Researcher: The target is the aspartate carbamoyltransferase regulatory chain from Clostridium botulinum.

Target sequence: MLTINSIKNGIVIDHIQAGHGIKIFKYLGLEEADYRVALIMNAESSKLGKKDIIKIENIMEIDYKVLGFIDPTITIDVIENETIKEKIKLELPKTIENVIKCKNPRCITSIENYIPNEFYLVDEENGEYRCKYCDEIYSGGDINKL

Starting binder sequence: GRRRFLVARSEIPSARDKLEEYAKRVPIVVRIEPSDDPDYFVVTVDFDEALAEEVEDILTVILPGGVHIDDNGRPTSRVVVVAR

Co-folded model of the target and the binder:
Amino acid sequence: MLTINSIKNGIVIDHIQAGHGIKIFKYLGLEEADYRVALIMNAESSKLGKKDIIKIENIMEIDYKVLGFIDPTITIDVIENETIKEKIKLELPKTIENVIKCKNPRCITSIENYIPNEFYLVDEENGEYRCKYCDEIYSGGDINKL
Amino acid sequence: GRRRFLVARSEIPSARDKLEEYAKRVPIVVRIEPSDDPDYFVVTVDFDEALAEEVEDILTVILPGGVHIDDNGRPTSRVVVVAR
């Protein structure tokens, strides 16, 4: 069993829904990182019951819009000098572009590949999105599509 | 509330120092006890449930690699580390 000391400078991706962590880890390319990264699976959480956590010993840019679409329960802790310097609470983005593909074969984005796939949020509580062009309904939060 | 961790022996001096400093500022009770494996210790942190989110956030920073364990001492989390 290998453990990691506290992070001096880095990022903690916290409050990941349990089971989502490995896919976010892969999405961020972290299996090939040349800095230390830990994925903690099935940790106890007062907020979620169970959660996953990713701890990154490096400051890096993260696309919070895409992460918020994948899992809006996520919080990002920026660590400097072993202290949380900033806490970012993610949320469902109002719009997404080229993150998911419209499943309607008659949509203009399915016919004309140069047109970007755009979806907009219509129900924040249920994570419901609609295609900008054909109004096809998509339920967000399907991390299995990463 | 309570959180329990299995922590490698080599990590204990650093963890103890940080937990003791934190305990002076926030009302937590920390216990560090040997486990059945001499290479590991059980770290128990007790706290008021009203402070659970704050304590969990800080424990995440202080004990980043500790394996979560249940009341029976059984691991409830898994840790995968990329080391280069």
């Amino acid at each position: 069993m290998l453990t990691i000391n506290s992070i001096k400078n880095g990022i903690v991706i916290d409050h990941i829904q349990a089971g989502h962590g490995i896919k976010i880890f892969k999405y961020l390319g972290l299996e090939e990182a040349d800095y230390r990264v830990a994925l903690i699976m099935n940790a106890e959480s007062s907020k979620l019951g169970k959660k996953d956590i990713i701890k990154i010993e490096n400051i890096m840019e993260i696309d919070y819009k895409v992460l918020g679409f994948i899992d809006p329960t996520i919080t990002i802790d920026v660590i400097e000098n072993e202290t949380i310097k900033e806490k970012i609470k993610l949320e469902l983005p109002k719009t997404i572009e080229n993150v998911i593909k419209c499943k309607n074969p008659r949509c203009i984005t399915s016919i004309e590949n140069y047109i970007p796939n755009e979806f907009y949020l219509v129900d924040e509580e249920n994570g419901e999105y609609r295609c900008k062009y054909c109004d096809e309904i998509y339920s967000g939060g399907d991390i299995n599509k990463l | 509330g309570r959180r329990r961790f299995l922590v490698a022996r080599s990590e204990i001096p650093s963890a103890r120092d940080k937990l003791e400093e934190y305990a002076k500022r926030v009302p937590i009770v920390v216990r560090i006890e040997p486990s059945d494996d001499p290479d590991y210790f059980v770290v128990t942190v007790d706290f008021d449930e009203a402070l659970a989110e704050e304590v969990e956030d800080i424990l995440t920073v202080i004990l980043p690699g500790g394996v979560h364990i249940d009341d029976n001492g059984r691991p409830t989390s898994r840790v995968v580390v990329v080391a280069r």

Every structure and binding outcome here is computed, and none is measured.

True or false: with V79→L/R84→K, the binder is predicted to bind less well than the starting design.

Modeller: False; it is predicted to bind about as well, so the start remains the incumbent. On binder strand 5, leucine rests against target I40 just as valine does. In the terminal loop, lysine gives up arginine's hydrogen bond to the backbone of target A33 and its contact with D34, leaning on Y35 instead. Both swaps preserve side-chain character, which may be why little changes overall.

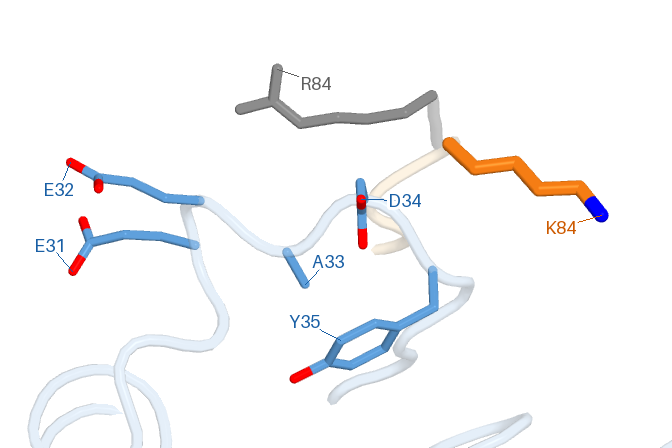
R84→K beside target A33, D34 and Y35, with the old side chain gray, the new one orange and target residues blue. Throughout, dashed lines are the polar contacts of just the one model drawn; the text goes by what most predictions agree on, which may be fewer bonds.

Researcher: E11→L/A52→Y/P64→H/T76→Y: keep or toss?

Modeller: Toss; predicted binding worsens, and the binder can't be placed reliably. In the incumbent, loop residue P64 nestles against target I4, N5 and S6, and the backbones of binder P64 and T76 hydrogen-bond to target K55 and N42. The binder's helical E11 and A52 only graze the target. Bulky rings may crowd the interface, but no single mutation can be blamed.

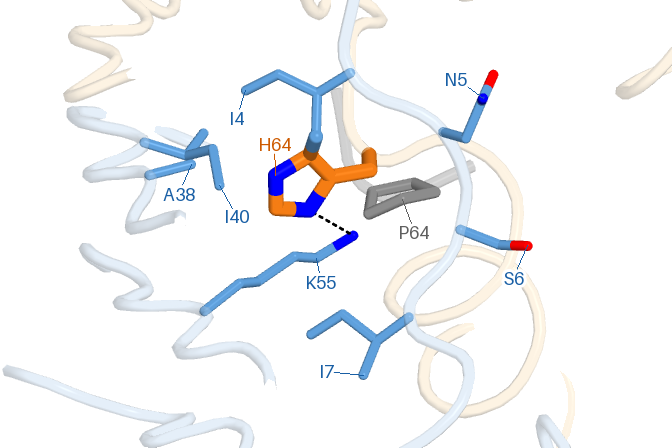
P64→H among target I4, N5, S6 and K55.

Researcher: Is G66→A/A83→Q likely to make the binder stickier?

Modeller: Yes, it is predicted to be stickier, and it becomes the incumbent. The contacts say little about why. Both positions lie in binder loops: before and after, 66 has no lasting target contact and 83 only brushes target R36. Binder R84 does pick up target E32. Replacing glycine might stiffen the loop, though neither mutation is tested alone.

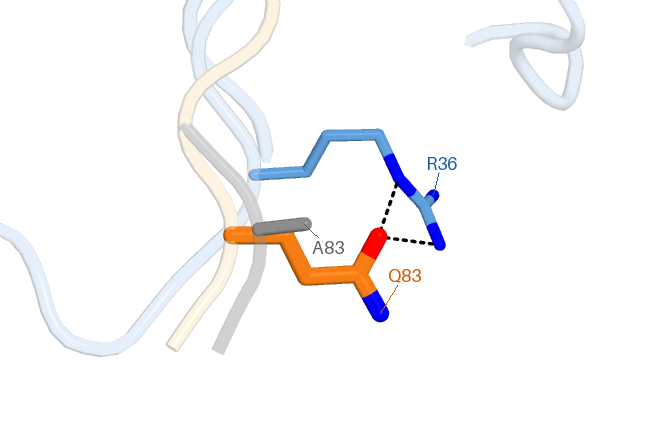
A83→Q beside target R36.

Researcher: Does S35→D/S77→N improve binding, or is it a liability?

Modeller: It's a predicted liability, so the incumbent stays. Binder loop position 35 has no stable target partner with either residue. Loop position 77 skims target I40 through A43 as serine and as asparagine, so the larger polar group gains nothing visible. These contacts leave the decline unexplained.

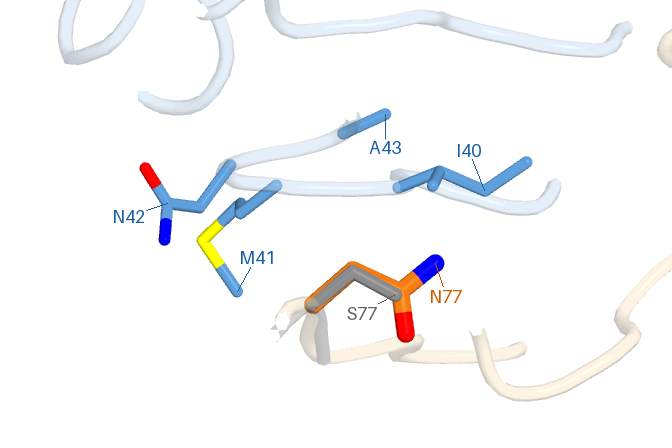
S77→N alongside target I40, M41, N42 and A43.

Researcher: After V67→F/V79→I, does the binder bind more or less avidly?

Modeller: Less avidly, the prediction suggests, and both are dropped. On binder strand 4, phenylalanine reaches target M1 and L2, where valine has no regular partner. Binder I79 keeps target I40 and adds I4. However, binder R3 stops packing against target E44, and binder P64 against target S6. The extra bulk may buy new contacts at the expense of existing ones.

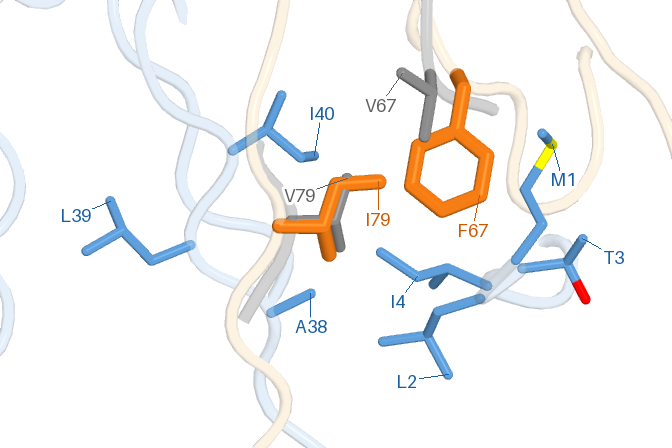
V67→F/V79→I with target M1, L2, I4 and I40.

Researcher: True or false: with E49→Q/E53→H, the binder no longer binds as well as the incumbent.

Modeller: True, it is predicted to bind less well, and is set aside. No dependable bound arrangement emerges. In the incumbent, loop residue E49 lies at the fringe of target S46, and E53 on helix 2 lightly touches target H15, S46 and K47. Removing negative charges near that lysine could weaken attraction, but such faint contacts can't establish it.

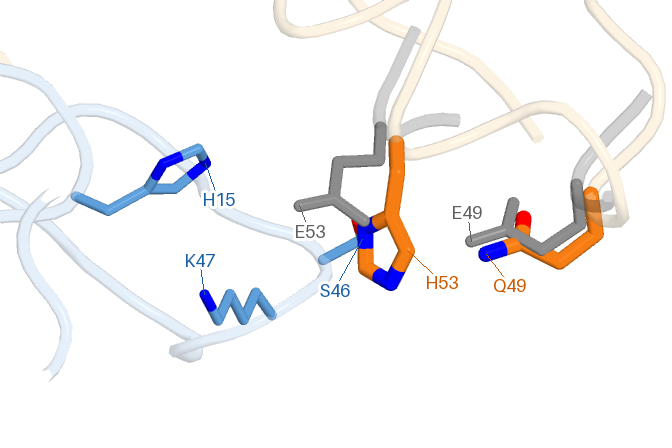
E49→Q/E53→H near target H15, S46 and K47.

Researcher: V79→Q: keep or toss, binding-wise?

Modeller: Toss; modelled binding worsens. Glutamine still lies against target I40, while elsewhere binder R84 loses target E32 and binder V61 gains target I79. A polar amide may suit the neighbouring isoleucine less than valine does in this setting, though the contacts offer no clear cause.

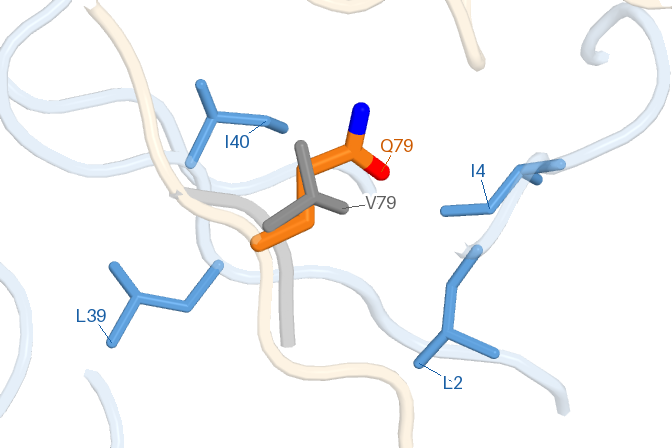
V79→Q with target L2, I4, L39 and I40.

Researcher: Is V82→I likely to make the binder stickier toward the target?

Modeller: No, predicted binding is about unchanged, so valine stays. At this strand 5 position, either residue touches target F25 and E31 and pairs its backbone with V37. Elsewhere there is a trade: binder A8 and E11 gain target T3 and I4, while binder R3 loses its salt bridge to target E44.

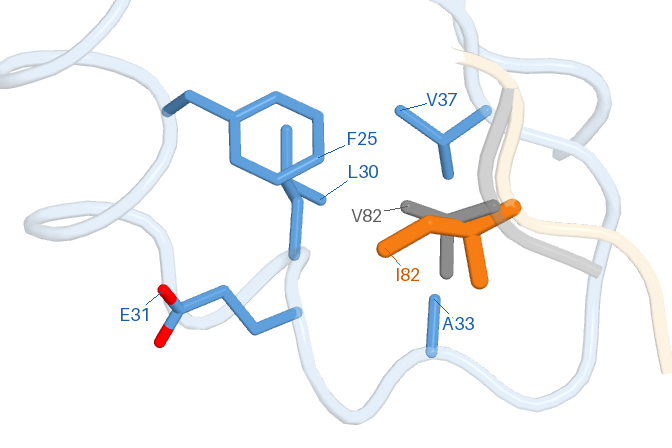
V82→I beside target F25, E31 and V37.

Researcher: Does E56→D/H68→E/R78→L/V80→A help binding, or is it a liability?

Modeller: It's a severe predicted liability, with no trustworthy docking, and is rejected. In the incumbent, E56 on helix 2 hydrogen-bonds to target S46, and binder H68 to the backbone of target E44. Binder R78 and V80 pair backbones with target M41 and L39. Aspartate may fall short of S46, glutamate may repel E44, and alanine favors strands less than valine. Their effects can't be separated.

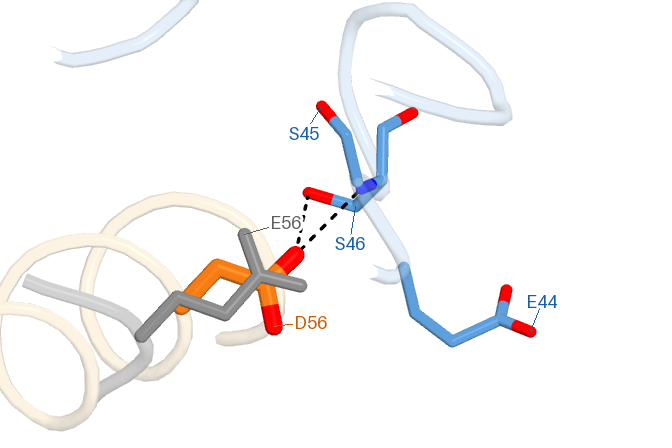
E56→D near target E44, S45 and S46.

Researcher: After S14→H/P64→G/V79→Q/V80→L, is binding more or less avid?

Modeller: More avid, as modelled, and all four enter the incumbent. On binder helix 1, H14 hydrogen-bonds to target S6 and E82, where serine has no firm contact. Binder L80 keeps its backbone pairing and adds hydrophobic packing against target F25 and L39. Meanwhile, binder G64 gives up proline's packing on target I4 through S6, and binder Q79 only grazes target I40. Since V79→Q fares worse alone, it may be a passenger here.

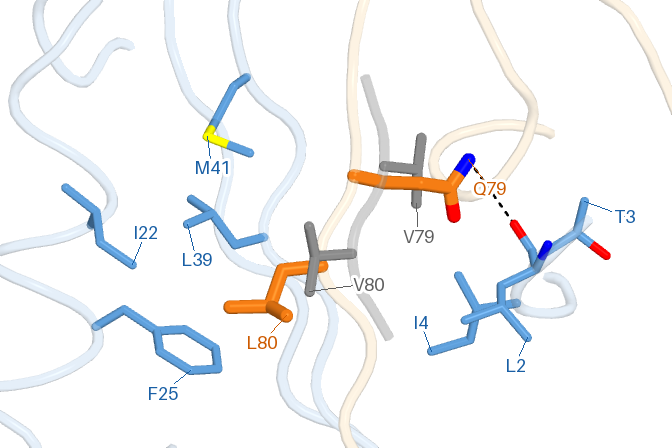
V79→Q/V80→L with target I4, F25, L39 and M41.

Researcher: True or false: R3→L/V81→A leaves the binder weaker than the incumbent.

Modeller: True, weaker binding is expected, and neither is kept. On binder strand 1, leucine still touches target E44 but can't form arginine's salt bridge. On strand 5, alanine settles against target L2 and I4, where valine makes only glancing contacts, yet binder L80 loses target F25. The missing charge pair or the shifted packing could account for the drop.

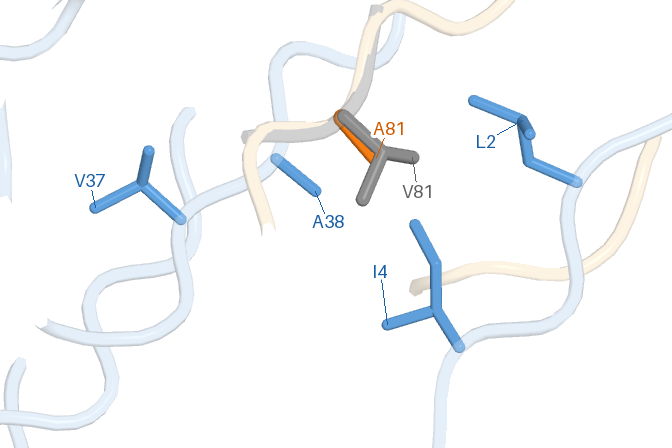
V81→A among target L2, I4, V37 and A38.

Researcher: S77→T: keep or toss?

Modeller: Keep; predicted binding improves. Serine only skims the target from this binder loop, whereas threonine fits against target I40, M41 and A43. Binder V81 also gains target I4, while binder H68 eases off target A43. This mutation is isolated, so it earns the credit. Its added methyl group plausibly suits that nonpolar patch, which the polar asparagine tried earlier fails to engage.

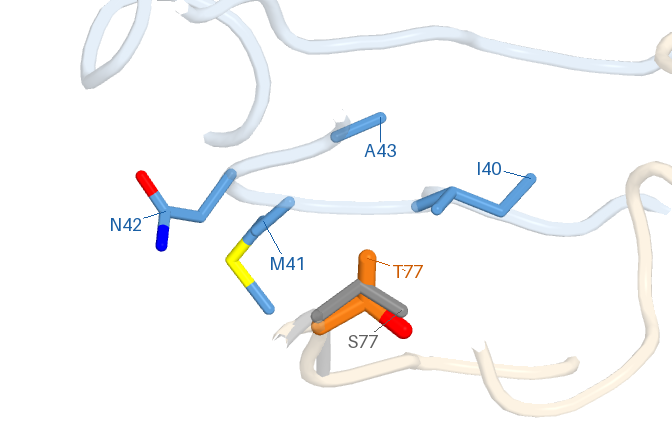
S77→T alongside target I40, M41, N42 and A43.

Researcher: Is A15→N/V82→I likely to make the binder stickier?

Modeller: Yes, stickier by prediction, and both carry forward. On binder helix 1, asparagine hydrogen-bonds to target N5, which alanine's side chain cannot do. Binder I82 adds packing against target V37, and binder I62 and G64 form backbone hydrogen bonds with target S6 and N5. Because V82→I alone is neutral in an earlier incumbent, N15 is the likelier contributor, though they may cooperate.

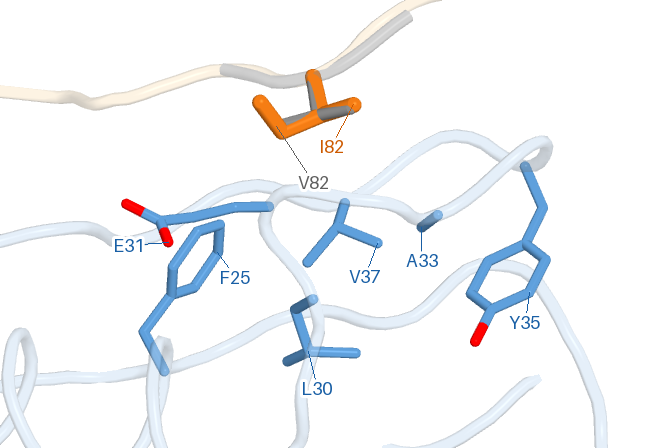
V82→I with target F25, E31, Y35 and V37.

Researcher: Does K18→L/V30→P/H68→Q/T76→I improve binding, or is it a liability?

Modeller: Neither; it's computed to be about neutral, and the incumbent stands. On binder strand 4, Q68 hydrogen-bonds to target E44, where histidine merely brushes I40 and A43. Binder I76 also gains contact with that glutamate. Binder L18 touches target E82 as lysine does, but without the complementary charge, and binder position 30 on strand 2 has no settled target contact either way. Gains and costs may be cancelling.

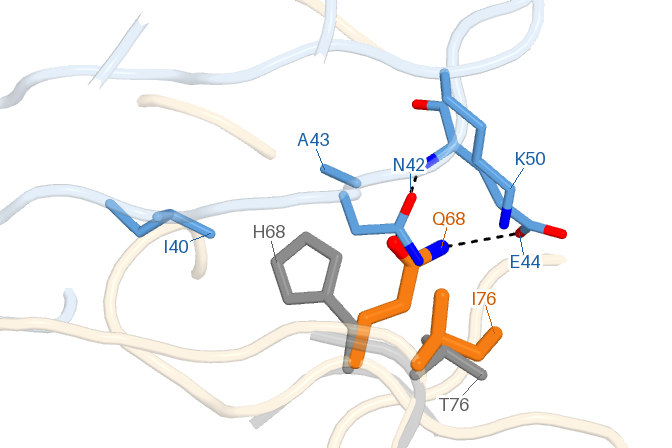
H68→Q/T76→I near target N42, A43 and E44.

Researcher: After D17→R/V30→P, does the binder hold on more or less avidly?

Modeller: Apparently neither; predicted binding looks unchanged, so the pair isn't adopted. Neither binder position, on helix 1 and strand 2, engages the target consistently before or after. Indirect changes run both ways: binder E11 gains a hydrogen bond to target I4, while binder G64 loses one to target N5.

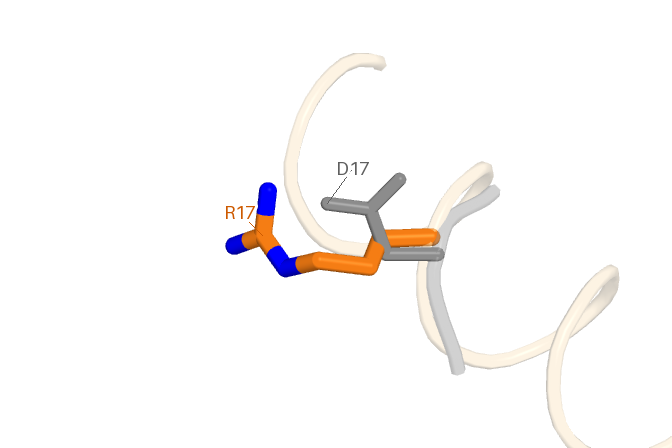
D17→R, with no target residue close enough to draw.

Researcher: True or false: with H14→N/Y22→L/L80→W/I82→W, the binder no longer matches the incumbent.

Modeller: True, it is predicted to bind less well, and is discarded. Binder H14 and Y22 both hydrogen-bond to target E82, and their replacements don't. Binder N15 also loses its bond to target N5. On strand 5, both tryptophans retain backbone pairing and contact with target F25, and binder W82 adds hydrogen bonds to the target backbone at L30 and E31. The helix 1 losses may therefore matter more than the added bulk.

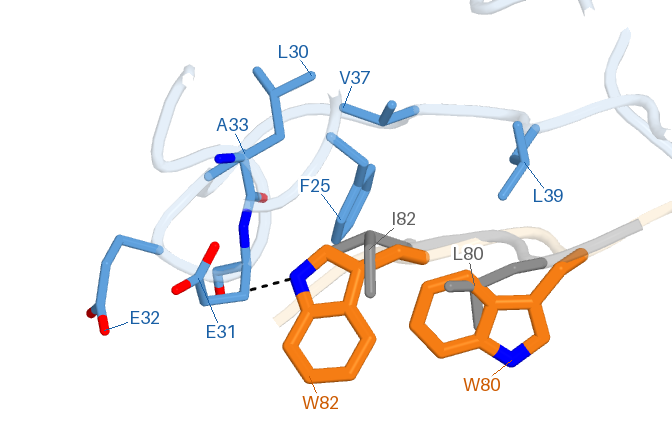
L80→W/I82→W with target F25, L30, E31, V37 and L39.

Researcher: A52→L/D57→L: keep or toss, for binding?

Modeller: Toss; predicted binding is far worse. Both helix 2 leucines find packing, L52 against target S46, which alanine hardly reaches, and L57 against target V12, D77 and I84. But binder D57's salt bridge to target K87 disappears. That aspartate sits near the negatively charged target D14 and D77, so removing it could look helpful. The bridge may outweigh that repulsion, although crowding by binder L52 could also contribute.

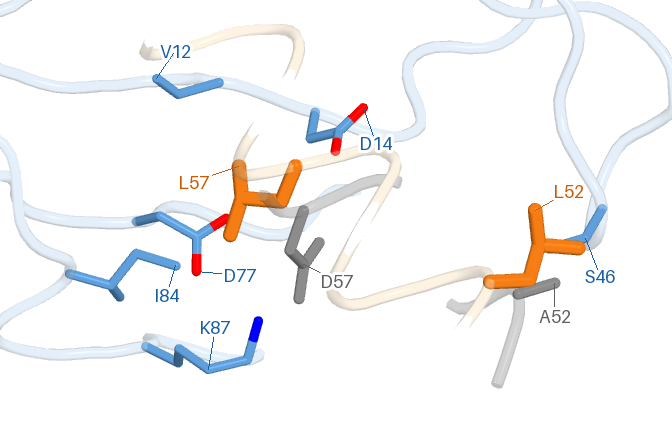
A52→L/D57→L with target D14, S46, D77, I84 and K87.

Researcher: Is H68→Q/T76→I by itself likely to make the binder stickier?

Modeller: Yes, it is expected to be stickier, and it becomes the incumbent. Binder Q68 replaces histidine's faint contacts with hydrogen bonds to both the side chain and backbone of target E44. Binder I76 keeps threonine's backbone bond to target N42 and also rests against E44. The same pair is neutral alongside K18→L/V30→P, suggesting that those mutations offset its benefit.

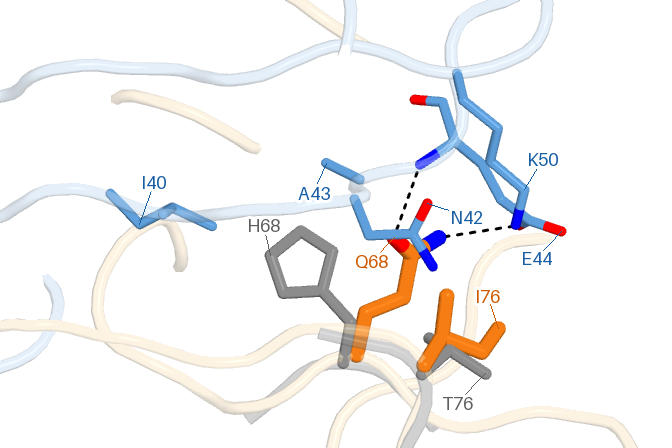
H68→Q/T76→I beside target N42, A43 and E44.

Researcher: Which variant is best overall?

Modeller: This last one, which is predicted to bind far better than the start, with a confidently modelled interface. It carries S14→H/A15→N/P64→G/G66→A/H68→Q/T76→I/S77→T/V79→Q/V80→L/V82→I/A83→Q.

Final sequence: GRRRFLVARSEIPHNRDKLEEYAKRVPIVVRIEPSDDPDYFVVTVDFDEALAEEVEDILTVILGGAVQIDDNGRPITRQLVIQR

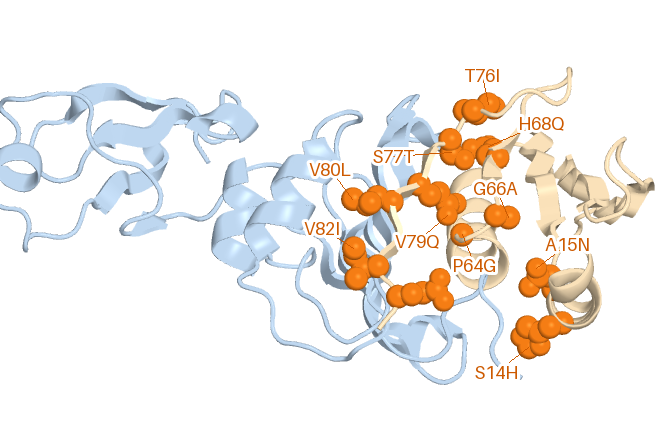
The whole final complex, with the target pale blue, the binder pale orange and side chains that differ from the start as orange spheres.

Researcher: What does this target want from a binder?

Modeller: The predictions favor a strand whose backbone, at binder 78, 80 and 82, pairs with target M41, L39 and V37. Leucine at 80 and isoleucine at 82 cover target F25, and threonine at binder 77, the only gain traced to a lone mutation, fits against target I40 and A43.

Around that strand they favor polar partners. Binder E11 and N15 hydrogen-bond to the target's T3 to N5 stretch, binder H14 to target E82, and binder E56 to target S46. The binder backbone around 61 to 66 bonds to target N5 through I7, with binder V61 tucked against target I7, I79 and I84. Target E44 takes a salt bridge from binder R3, hydrogen bonds from Q68 and packing from I76, while target K87 pairs with binder D57.

They disfavor variants that replace those salt bridges with leucine, remove the acids at binder 49 and 53, shorten binder E56 or put bulky rings at binder 52, 64 and 76. Those warnings come from combined mutations, so each position's share is uncertain. In these models, added hydrophobic contact does not make up for lost polar anchors.